# Redesigning an antibody Fv against a ketosteroid isomerase-like protein

The target was a ketosteroid isomerase-like protein from Bacteroidota.

Target sequence: MSTKELVEKYFDAIINGRFEEISMYQSPSYVRWISGEGSWPFGGFQDEQRMAQIFGIIRERFPDGLKITINSIIVEGNKAVVQIRNYAKRIDGRIYDNQIVFLITVENGLITEQKEFLDTIMVNELFCGTLT

Starting Fv, with heavy (H:) and light (L:) chains each numbered sequentially and target residues left unprefixed: VH: DVQLQESGPSLVKPSQTLSLTCSVTGDSITSGYWSWIRKFPGNRLEYMGYVGFDGNTFYNPSLKSRISITRDTSKNQYYLDLNSVTTEDTATYYCANLRRTYWGQGTLVTVSA VL: DIVLTQSPATLSVTPGNSVSLSCRASQSVRYRFHWYQQKSHESPRLLIKYASELASGIPSRFSGSGSGTDFTLSINSVETEDFGMYFCQQQKSDFTTFGGGTKLEIK

Predicted starting complex, target first:
């Protein structure tokens, strides 16, 4: 499976919420990193507890879920850059609409590194700020 | 929450096969990577290998032809078989999932004539 | 194999003082480097992940620094519960390795 094909299948699983399939594409050494370490509560490397907190925020604040659109995929060797639009309506009517870039590394047919860069001001305000 | 528990014999004779079971509760072995790690007397840790959610394995090259890691998804268990053991295989054996930060409590296996 | 060399082998400290533990990798592991604590009769406990990030539930008196080949674990104001073994680990590939450990003991 090519790097491009793997990354396309991985993001297709993410977009459609197929969580068991998502883990199938991840290496035992998989790491997820989100930009803004020290700038907002969820910047930096992720672990099980942090990811569960993020999913909890999504369930509480964005009951209709996140709508993800792939805008671009660029592949060079075992690395990919994926640009998405991540859109959601918050329960209080505010709009989350973030342009996100992923840097993906693939080793031995599996995702080993997933770095995510986004508008940290918007995500901090809408995920971590007040609801009223 | 999630618990990994090692079980098996505490005493194995040289040249025999060391066989251990890891019982997993609170998470499914149908996802992720499930490892065996051992700690020798003198506190040296050695990574032994893993079995993945798809049944694929990785083994430490130093253990290459002696090791087998298998699973039974219907029991949510995975296993270690280490063949042709010697007294140098005396260690505390842990099952673990390093990415999810799960560790068993460990079981001491002594290899002795 | 990537060899991790920990120093010192034993470190004696009076509670309340601060210490630093060293780990050197035989080749670069970038940020794929972790610190574990293991107390007697317990399983290893993740302290620091990715060289410098505290694991969940770890007190802020622990900190990690370094990248590539040279890594340091620092403990500010050591408490009696901190005595035990400390291991470094690298995870550059499927074949992870551990350092030989540093024993932190009461002076």
């Amino acid at each position: 499976m090519s790097t491009k094909e793997l990354v396309e299948k991985y993001f297709d699983a993410i977009i459609n919420g197929r969580f068991e399939e998502i883990s199938m594409y991840q290496s035992p050494s998989y790491v997820r990193w989100i930009s803004g370490e020290g700038s907002w509560p969820f910047g930096g490397f992720q672990d099980e507890q942090r990811m569960a907190q993020i999913f909890g925020i999504i369930r509480e604040r964005f009951p209709d879920g996140l709508k993800i659109t792939i805008n671009s995929i660029i592949v060079e060797g075992n690395k990919a850059v994926v640009q998405i639009r991540n859109y959601a309506k918050r329960i209080d009517g505010r709009i989350y609409d973030n342009q996100i870039v992923f840097l993906i590394t693939v080793e031995n047919g599996l995702i080993t590194e997933q770095k995510e860069f986004l508008d940290t001001i918007m995500v901090n305000e809408l995920f971590c700020g007040t609801l009223t | 929450d999630v618990q990994l528990q090692e079980s098996g014999p505490s005493l194995v004779k040289p040249s025999q096969t060391l066989s251990l079971t890891c019982s997993v509760t609170g998470d499914s072995i149908t996802s992720g990577y499930w490892s065996w790690i051992r700690k020798f007397p003198g506190n040296r840790l050695e990574y032994m290998g893993y079995v993945g959610f798809d049944g694929n394995t990785f083994y430490n090259p130093s253990l290459k032809s002696r090791i087998s890691i298998t699973r039974d998804t219907s029991k949510n268990q995975y296993y270690l078989d280490l063949n042709s053991v010697t007294t140098e295989d005396t260690a505390t054996y842990y099952c673990a999932n390093l990415r999810r930060t799960y560790w068993g409590q460990g079981t001491l296996v002594t290899v002795s004539a | 194999d990537i060899v991790l060399t920990q120093s010192p082998a034993t470190l004696s400290v009076t509670p309340g003082n601060s210490v630093s533990l060293s780990c050197r990798a035989s080749q670069s592991v970038r940020y794929r480097f972790h610190w574990y604590q293991q107390k007697s009769h317990e399983s290893p406990r993740l302290l620091i992940k990715y060289a410098s990030e505290l694991a969940s539930g770890i007190p802020s008196r622990f900190s990690g620094s370094g990248s590539g080949t040279d890594f340091t674990l620092s403990i500010n104001s050591v408490e009696t519960e901190d005595f035990g073994m400390y291991f470094c680990q690298q995870q550059k590939s499927d074949f992870t390795t551990f350092g030989g450990g540093t024993k932190l003991e009461i002076k």

Every structure and binding effect here came from computation, not from experiment.

## Trial 1

We began with leucine in place of H:Phe53, lysine in place of L:Tyr50, histidine in place of L:Gln91 and glutamate in place of L:Asp94. These CDR residues had touched, respectively, Met24, Val31 and Phe45, Ser29, and, faintly, Ser27 and Pro28.

The modelled interface deteriorated, and we kept the starting design. No reliable pose emerged. Losing aromatic packing may have mattered, but no swap was isolated.

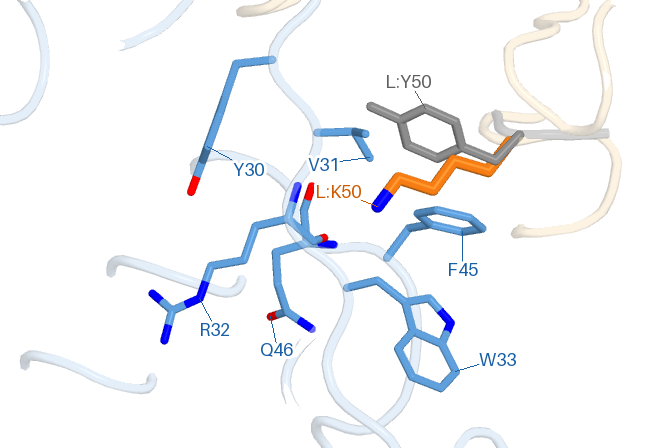
Lysine in place of L:Tyr50, overlaid on the earlier pose near Val31 and Phase-adjacent Gln46, with the old side chain gray, the new orange and the target blue. Throughout, dashed lines are the polar contacts of just the one model drawn; the text goes by what most predictions agree on, which may be fewer bonds.

## Trial 2

Next came isoleucine in place of H:Tyr33, in CDR-H1. The tyrosine hydrogen-bonded to the Gln26 backbone and lay against Ser27 and Pro28.

Predicted affinity was lower, so the tyrosine stayed. The variant could not be placed confidently, perhaps because isoleucine offers neither a flat ring nor a hydroxyl.

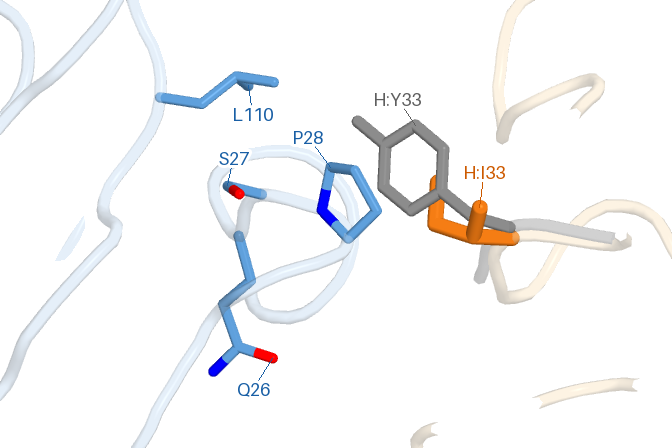
Isoleucine in place of H:Tyr33, overlaid on the earlier pose beside Gln26, Ser27 and Pro28.

## Trial 3

Here we had arginine in place of L:Lys49, a framework residue salt-bridged to Asp47.

The modelled interface improved, making this the best design so far. Arginine retained the bridge and added a hydrogen bond to the Phe45 backbone, despite the positive Arg50 nearby. Its extra hydrogen-bond donors probably helped, although H:Arg99 also traded its Gln26 bond for a Glu48 salt bridge.

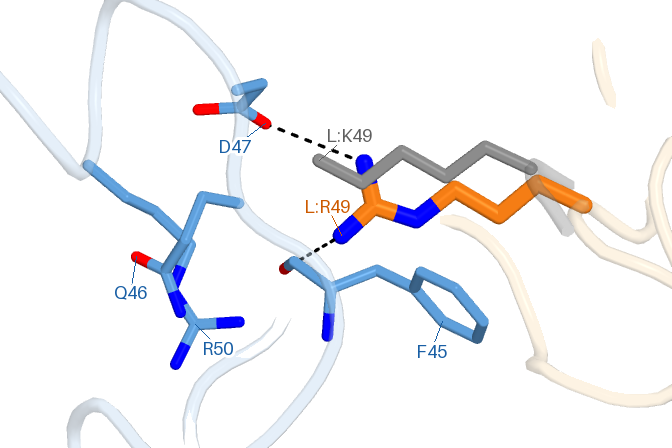
Arginine in place of L:Lys49, with Phe45, Asp47 and Arg50.

## Trial 4

This trial put glutamine in place of H:Tyr33, which bonded to the Gln26 backbone and rested on Pro28.

The variant was far inferior by the score and was dropped. It had no trustworthy pose. Glutamine can hydrogen-bond, so polarity alone apparently could not replace a ring against proline.

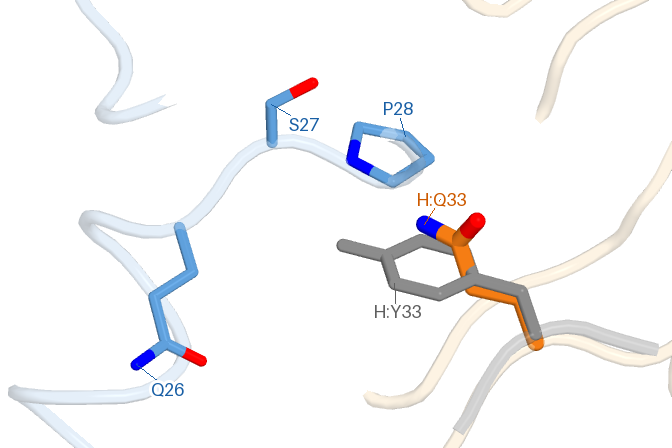
Glutamine in place of H:Tyr33, overlaid on the earlier pose near Gln26 and Pro28.

## Trial 5

In CDR-L2 we tried glutamine in place of L:Glu53, whose negative charge sat close to Glu37.

Predicted affinity was higher, and the swap was kept. Glutamine lay against Phe45 and hydrogen-bonded to its backbone, while L:Arg49 lost its own bond there. The similarly sized neutral amide likely relieved repulsion and supplied a donor.

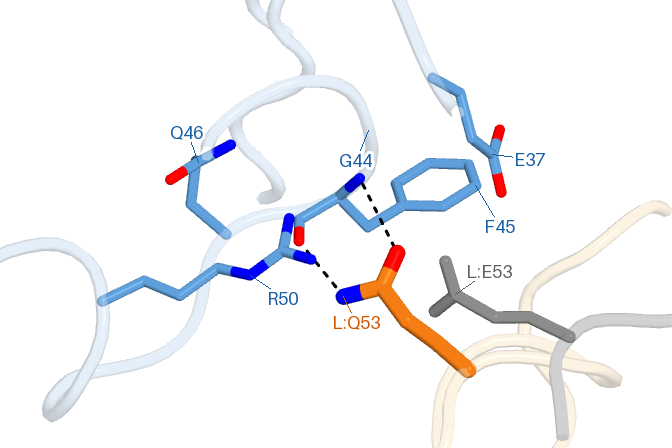
Glutamine in place of L:Glu53, with Glu37, Gly44 and Phe45.

## Trial 6

Then came phenylalanine in place of L:Gln91, a CDR-L3 residue that only grazed Pro28 and Ser29.

This design was superior by the score and became the best design so far. The ring settled against Ser29, plausibly filling underused space, and L:Arg49 regained its Phe45 bond.

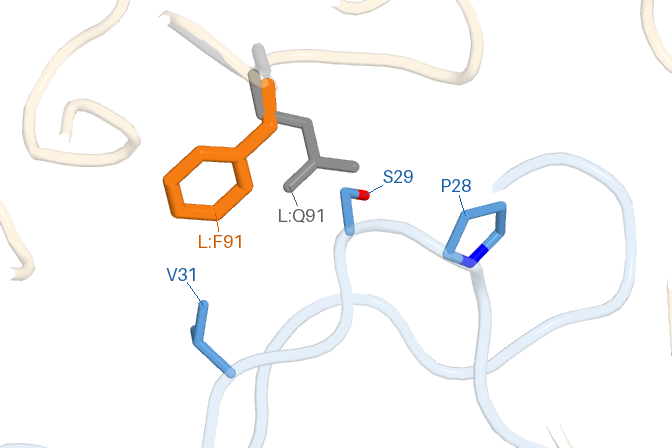
Phenylalanine in place of L:Gln91, with Pro28, Ser29 and Val31.

## Trial 7

We paired leucine in place of H:Tyr33 with glycine in place of L:Ser56. The tyrosine engaged the Gln26–Pro28 loop, and the CDR-L2 serine hydrogen-bonded to Gln49.

The modelled interface deteriorated sharply, and neither swap survived. Leucine touched only Pro28, glycine hardly reached Gln49, and L:Arg30 lost its Glu113 salt bridge. Earlier trials made losing the tyrosine a likely cause, without clearing the glycine.

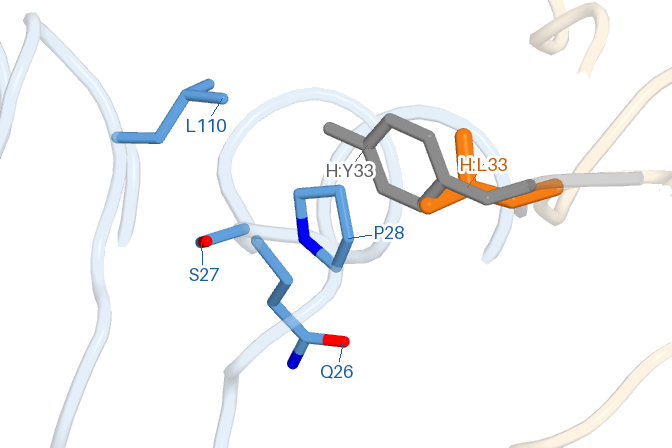
Leucine in place of H:Tyr33, with Gln26, Ser27 and Pro28.

## Trial 8

In CDR-L1 we tested tyrosine in place of L:Arg32, which hydrogen-bonded to the backbones of Ser29 and Thr112.

Predicted affinity was much lower, so arginine remained. The pose was uncertain. A rigid ring with one hydroxyl presumably could not span those sites as arginine had.

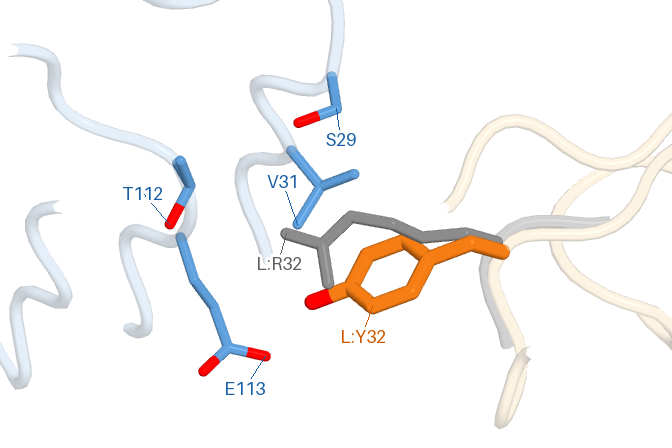
Tyrosine in place of L:Arg32, overlaid on the earlier pose near Ser29 and Thr112.

## Trial 9

This trial combined lysine in place of H:Arg99, leucine in place of H:Arg100, glutamate in place of L:Arg30 and lysine in place of L:Arg49. In CDR-H3, H:Arg99 touched Gln26 and Tyr30, and H:Arg100 paired with Glu48. L:Arg30, in CDR-L1, paired with Glu113 near Lys115, while L:Arg49 engaged Phase-side residues Gln46 and Asp47 along with Phe45.

The combination was far inferior by the score, and we discarded it. No dependable pose emerged. Removing salt-bridge partners and undoing an earlier gain could both have contributed.

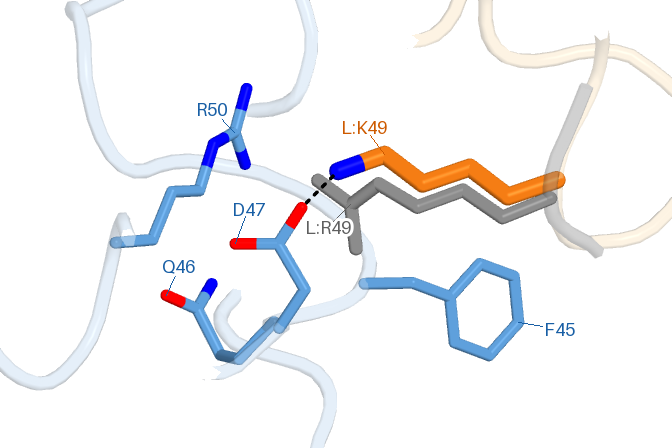
Lysine in place of L:Arg49, with Phe45, Gln46 and Asp47.

## Trial 10

Next was leucine in place of L:Ser56, the hydrogen-bond partner of Gln49.

Predicted affinity was essentially unchanged, and serine stayed. Leucine leaned on Gln49, suggesting that packing could substitute for the bond.

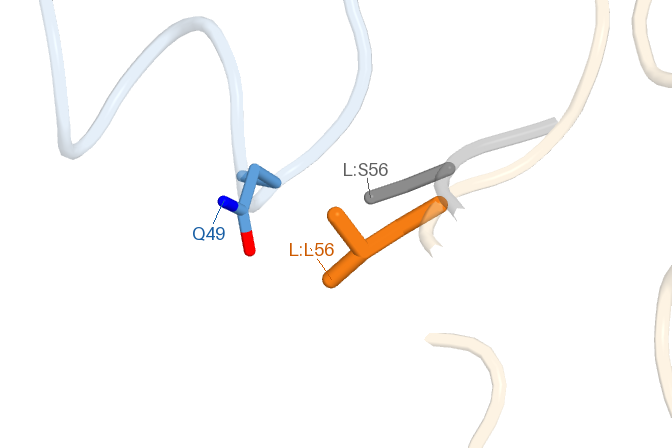
Leucine in place of L:Ser56, beside Gln49.

## Trial 11

We combined lysine in place of H:Arg99, glutamate in place of L:Arg30, arginine in place of L:Tyr31 and leucine in place of L:Ser56. The old residues touched, respectively, Gln26 and Tyr30, Glu113, Phe45 (from CDR-L1), and Gln49.

The modelled interface improved, and all four swaps went forward. H:Lys99 bonded to the Tyr30 backbone, L:Glu30 made no lasting contact, and L:Leu56 rested on Gln49. L:Arg31 preserved the Phe45 packing and formed a salt bridge with Glu37. That pairing was a plausible benefit, though untested alone. The swaps shared with trial 9 were evidently tolerable in this setting.

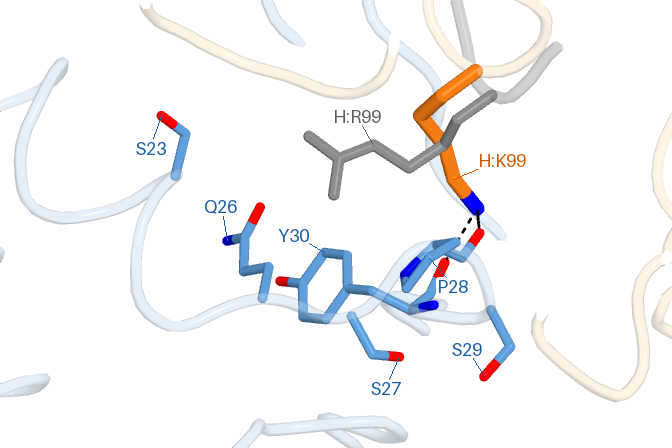
Lysine in place of H:Arg99, with Gln26, Ser29 and Tyr30.

## Trial 12

Here we had phenylalanine in place of H:Tyr50 and tryptophan in place of L:Tyr50. The CDR-H2 tyrosine lay on Pro28; the CDR-L2 tyrosine covered Val31 and Phe45 and bonded to the Gln46 backbone.

The modelled interface deteriorated badly, so both tyrosines stayed. No convincing pose was found. Missing hydroxyls or tryptophan's bulk could have been responsible.

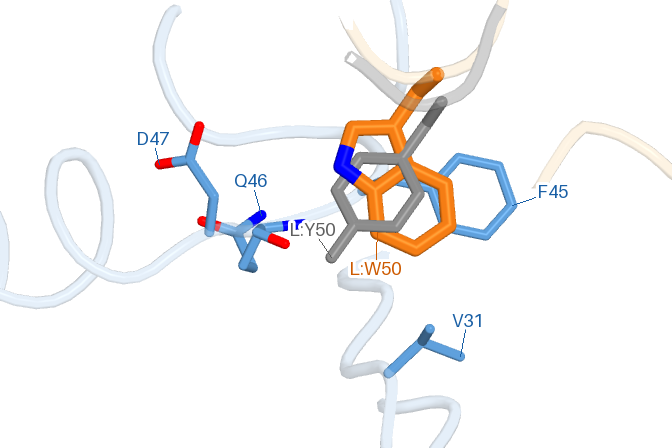
Tryptophan in place of L:Tyr50, with Val31, Phe45 and Gln46.

## Trial 13

This trial brought tyrosine in place of H:Phe53, glycine in place of H:Arg100, isoleucine in place of H:Thr101 and asparagine in place of L:Arg32. The heavy-chain residues had met Met24, Glu48 and, marginally, Gln49. L:Arg32 bridged the Ser29 and Thr112 backbones and touched Val31.

Predicted affinity was far lower, and nothing was carried forward. The variant lacked a reliable pose. Asparagine was probably too short for that bridge, and glycine could not pair with Glu48, but the effects were inseparable.

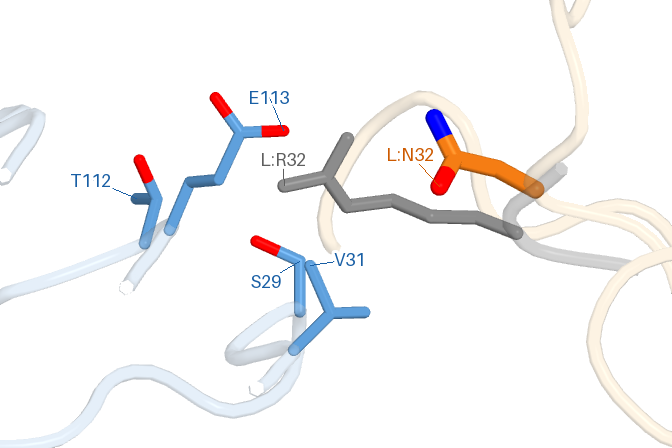
Asparagine in place of L:Arg32, overlaid on the earlier pose near Ser29, Val31 and Thr112.

## Trial 14

In CDR-H2 we tried lysine in place of H:Phe53, which rested on Met24.

The design was about level by the score, and phenylalanine was retained. Lysine hydrogen-bonded to Ser23 and L:Gln53 gained packing, while H:Tyr33 and L:Tyr50 lost their backbone bonds. Gains and losses seemingly cancelled.

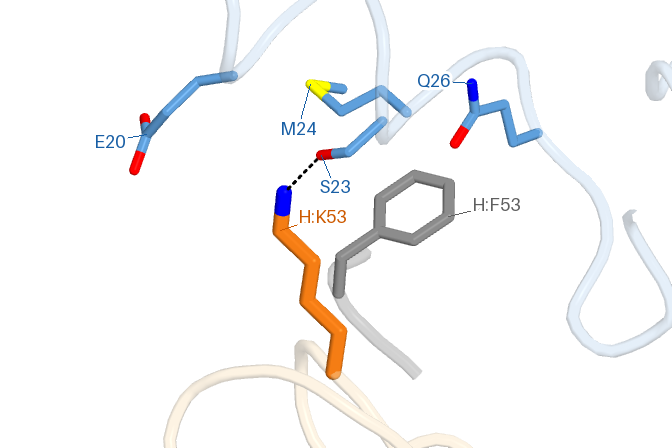
Lysine in place of H:Phe53, with Ser23 and Met24.

## Trial 15

We paired isoleucine in place of H:Ser31 with glutamine in place of L:Arg49. The CDR-H1 serine bonded to Ser23; the arginine salt-bridged Asp47 but sat against Arg50.

Predicted affinity was higher, and both swaps were kept. Isoleucine packed against Glu20, and glutamine hydrogen-bonded to Asp47. Added packing, relief of repulsion from Arg50, or both may have helped.

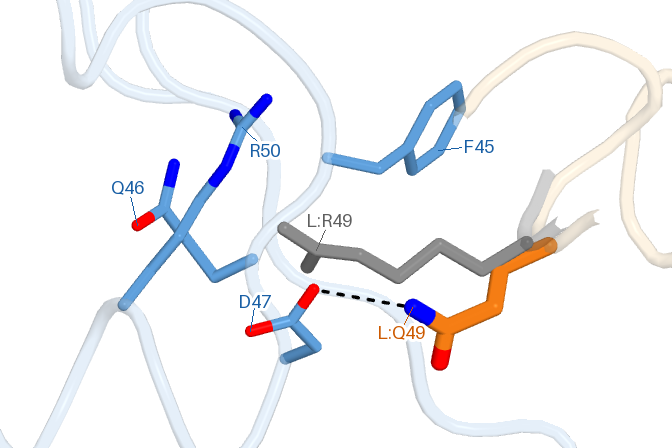
Glutamine in place of L:Arg49, with Asp47 and Arg50.

## What the predictions favored

The trial 15 design was best overall, far superior to the start by the score, with a confidently modelled interface.

Final sequences: VH: DVQLQESGPSLVKPSQTLSLTCSVTGDSITIGYWSWIRKFPGNRLEYMGYVGFDGNTFYNPSLKSRISITRDTSKNQYYLDLNSVTTEDTATYYCANLKRTYWGQGTLVTVSA VL: DIVLTQSPATLSVTPGNSVSLSCRASQSVERRFHWYQQKSHESPRLLIQYASQLALGIPSRFSGSGSGTDFTLSINSVETEDFGMYFCQQFKSDFTTFGGGTKLEIK

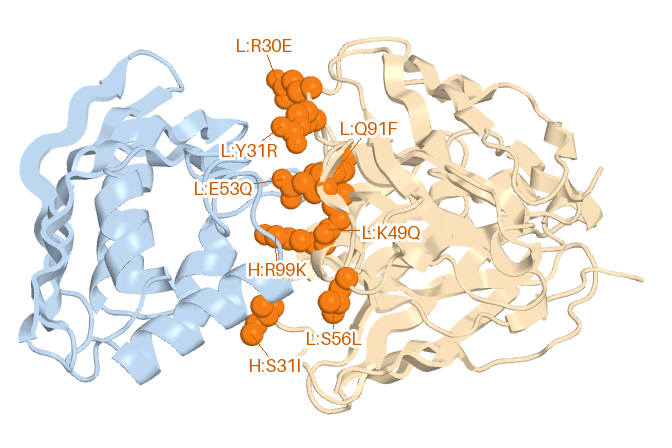
The final complex, with the target pale blue, the binder pale orange and changed side chains as orange spheres.

The predictions favored aromatic rings against the Gln26–Ser29 loop and the Val31–Phe45 patch: H:Tyr33, H:Tyr50, L:Tyr50 and L:Phe91. They also favored the long donor L:Arg32 reaching the Ser29 and Thr112 backbones. Every variant replacing H:Tyr33 or L:Arg32 fared worse, making those the clearest swaps to avoid.

Arginines at L:31 and H:100 complemented Glu37 and Glu48, though neither was tested alone. Neutral amides suited the mixed charges around L:53 and L:49, with firmer evidence at L:53, where an acid near Glu37 was disfavored. H:53 and L:56 looked more permissive, accepting either packing or hydrogen bonding.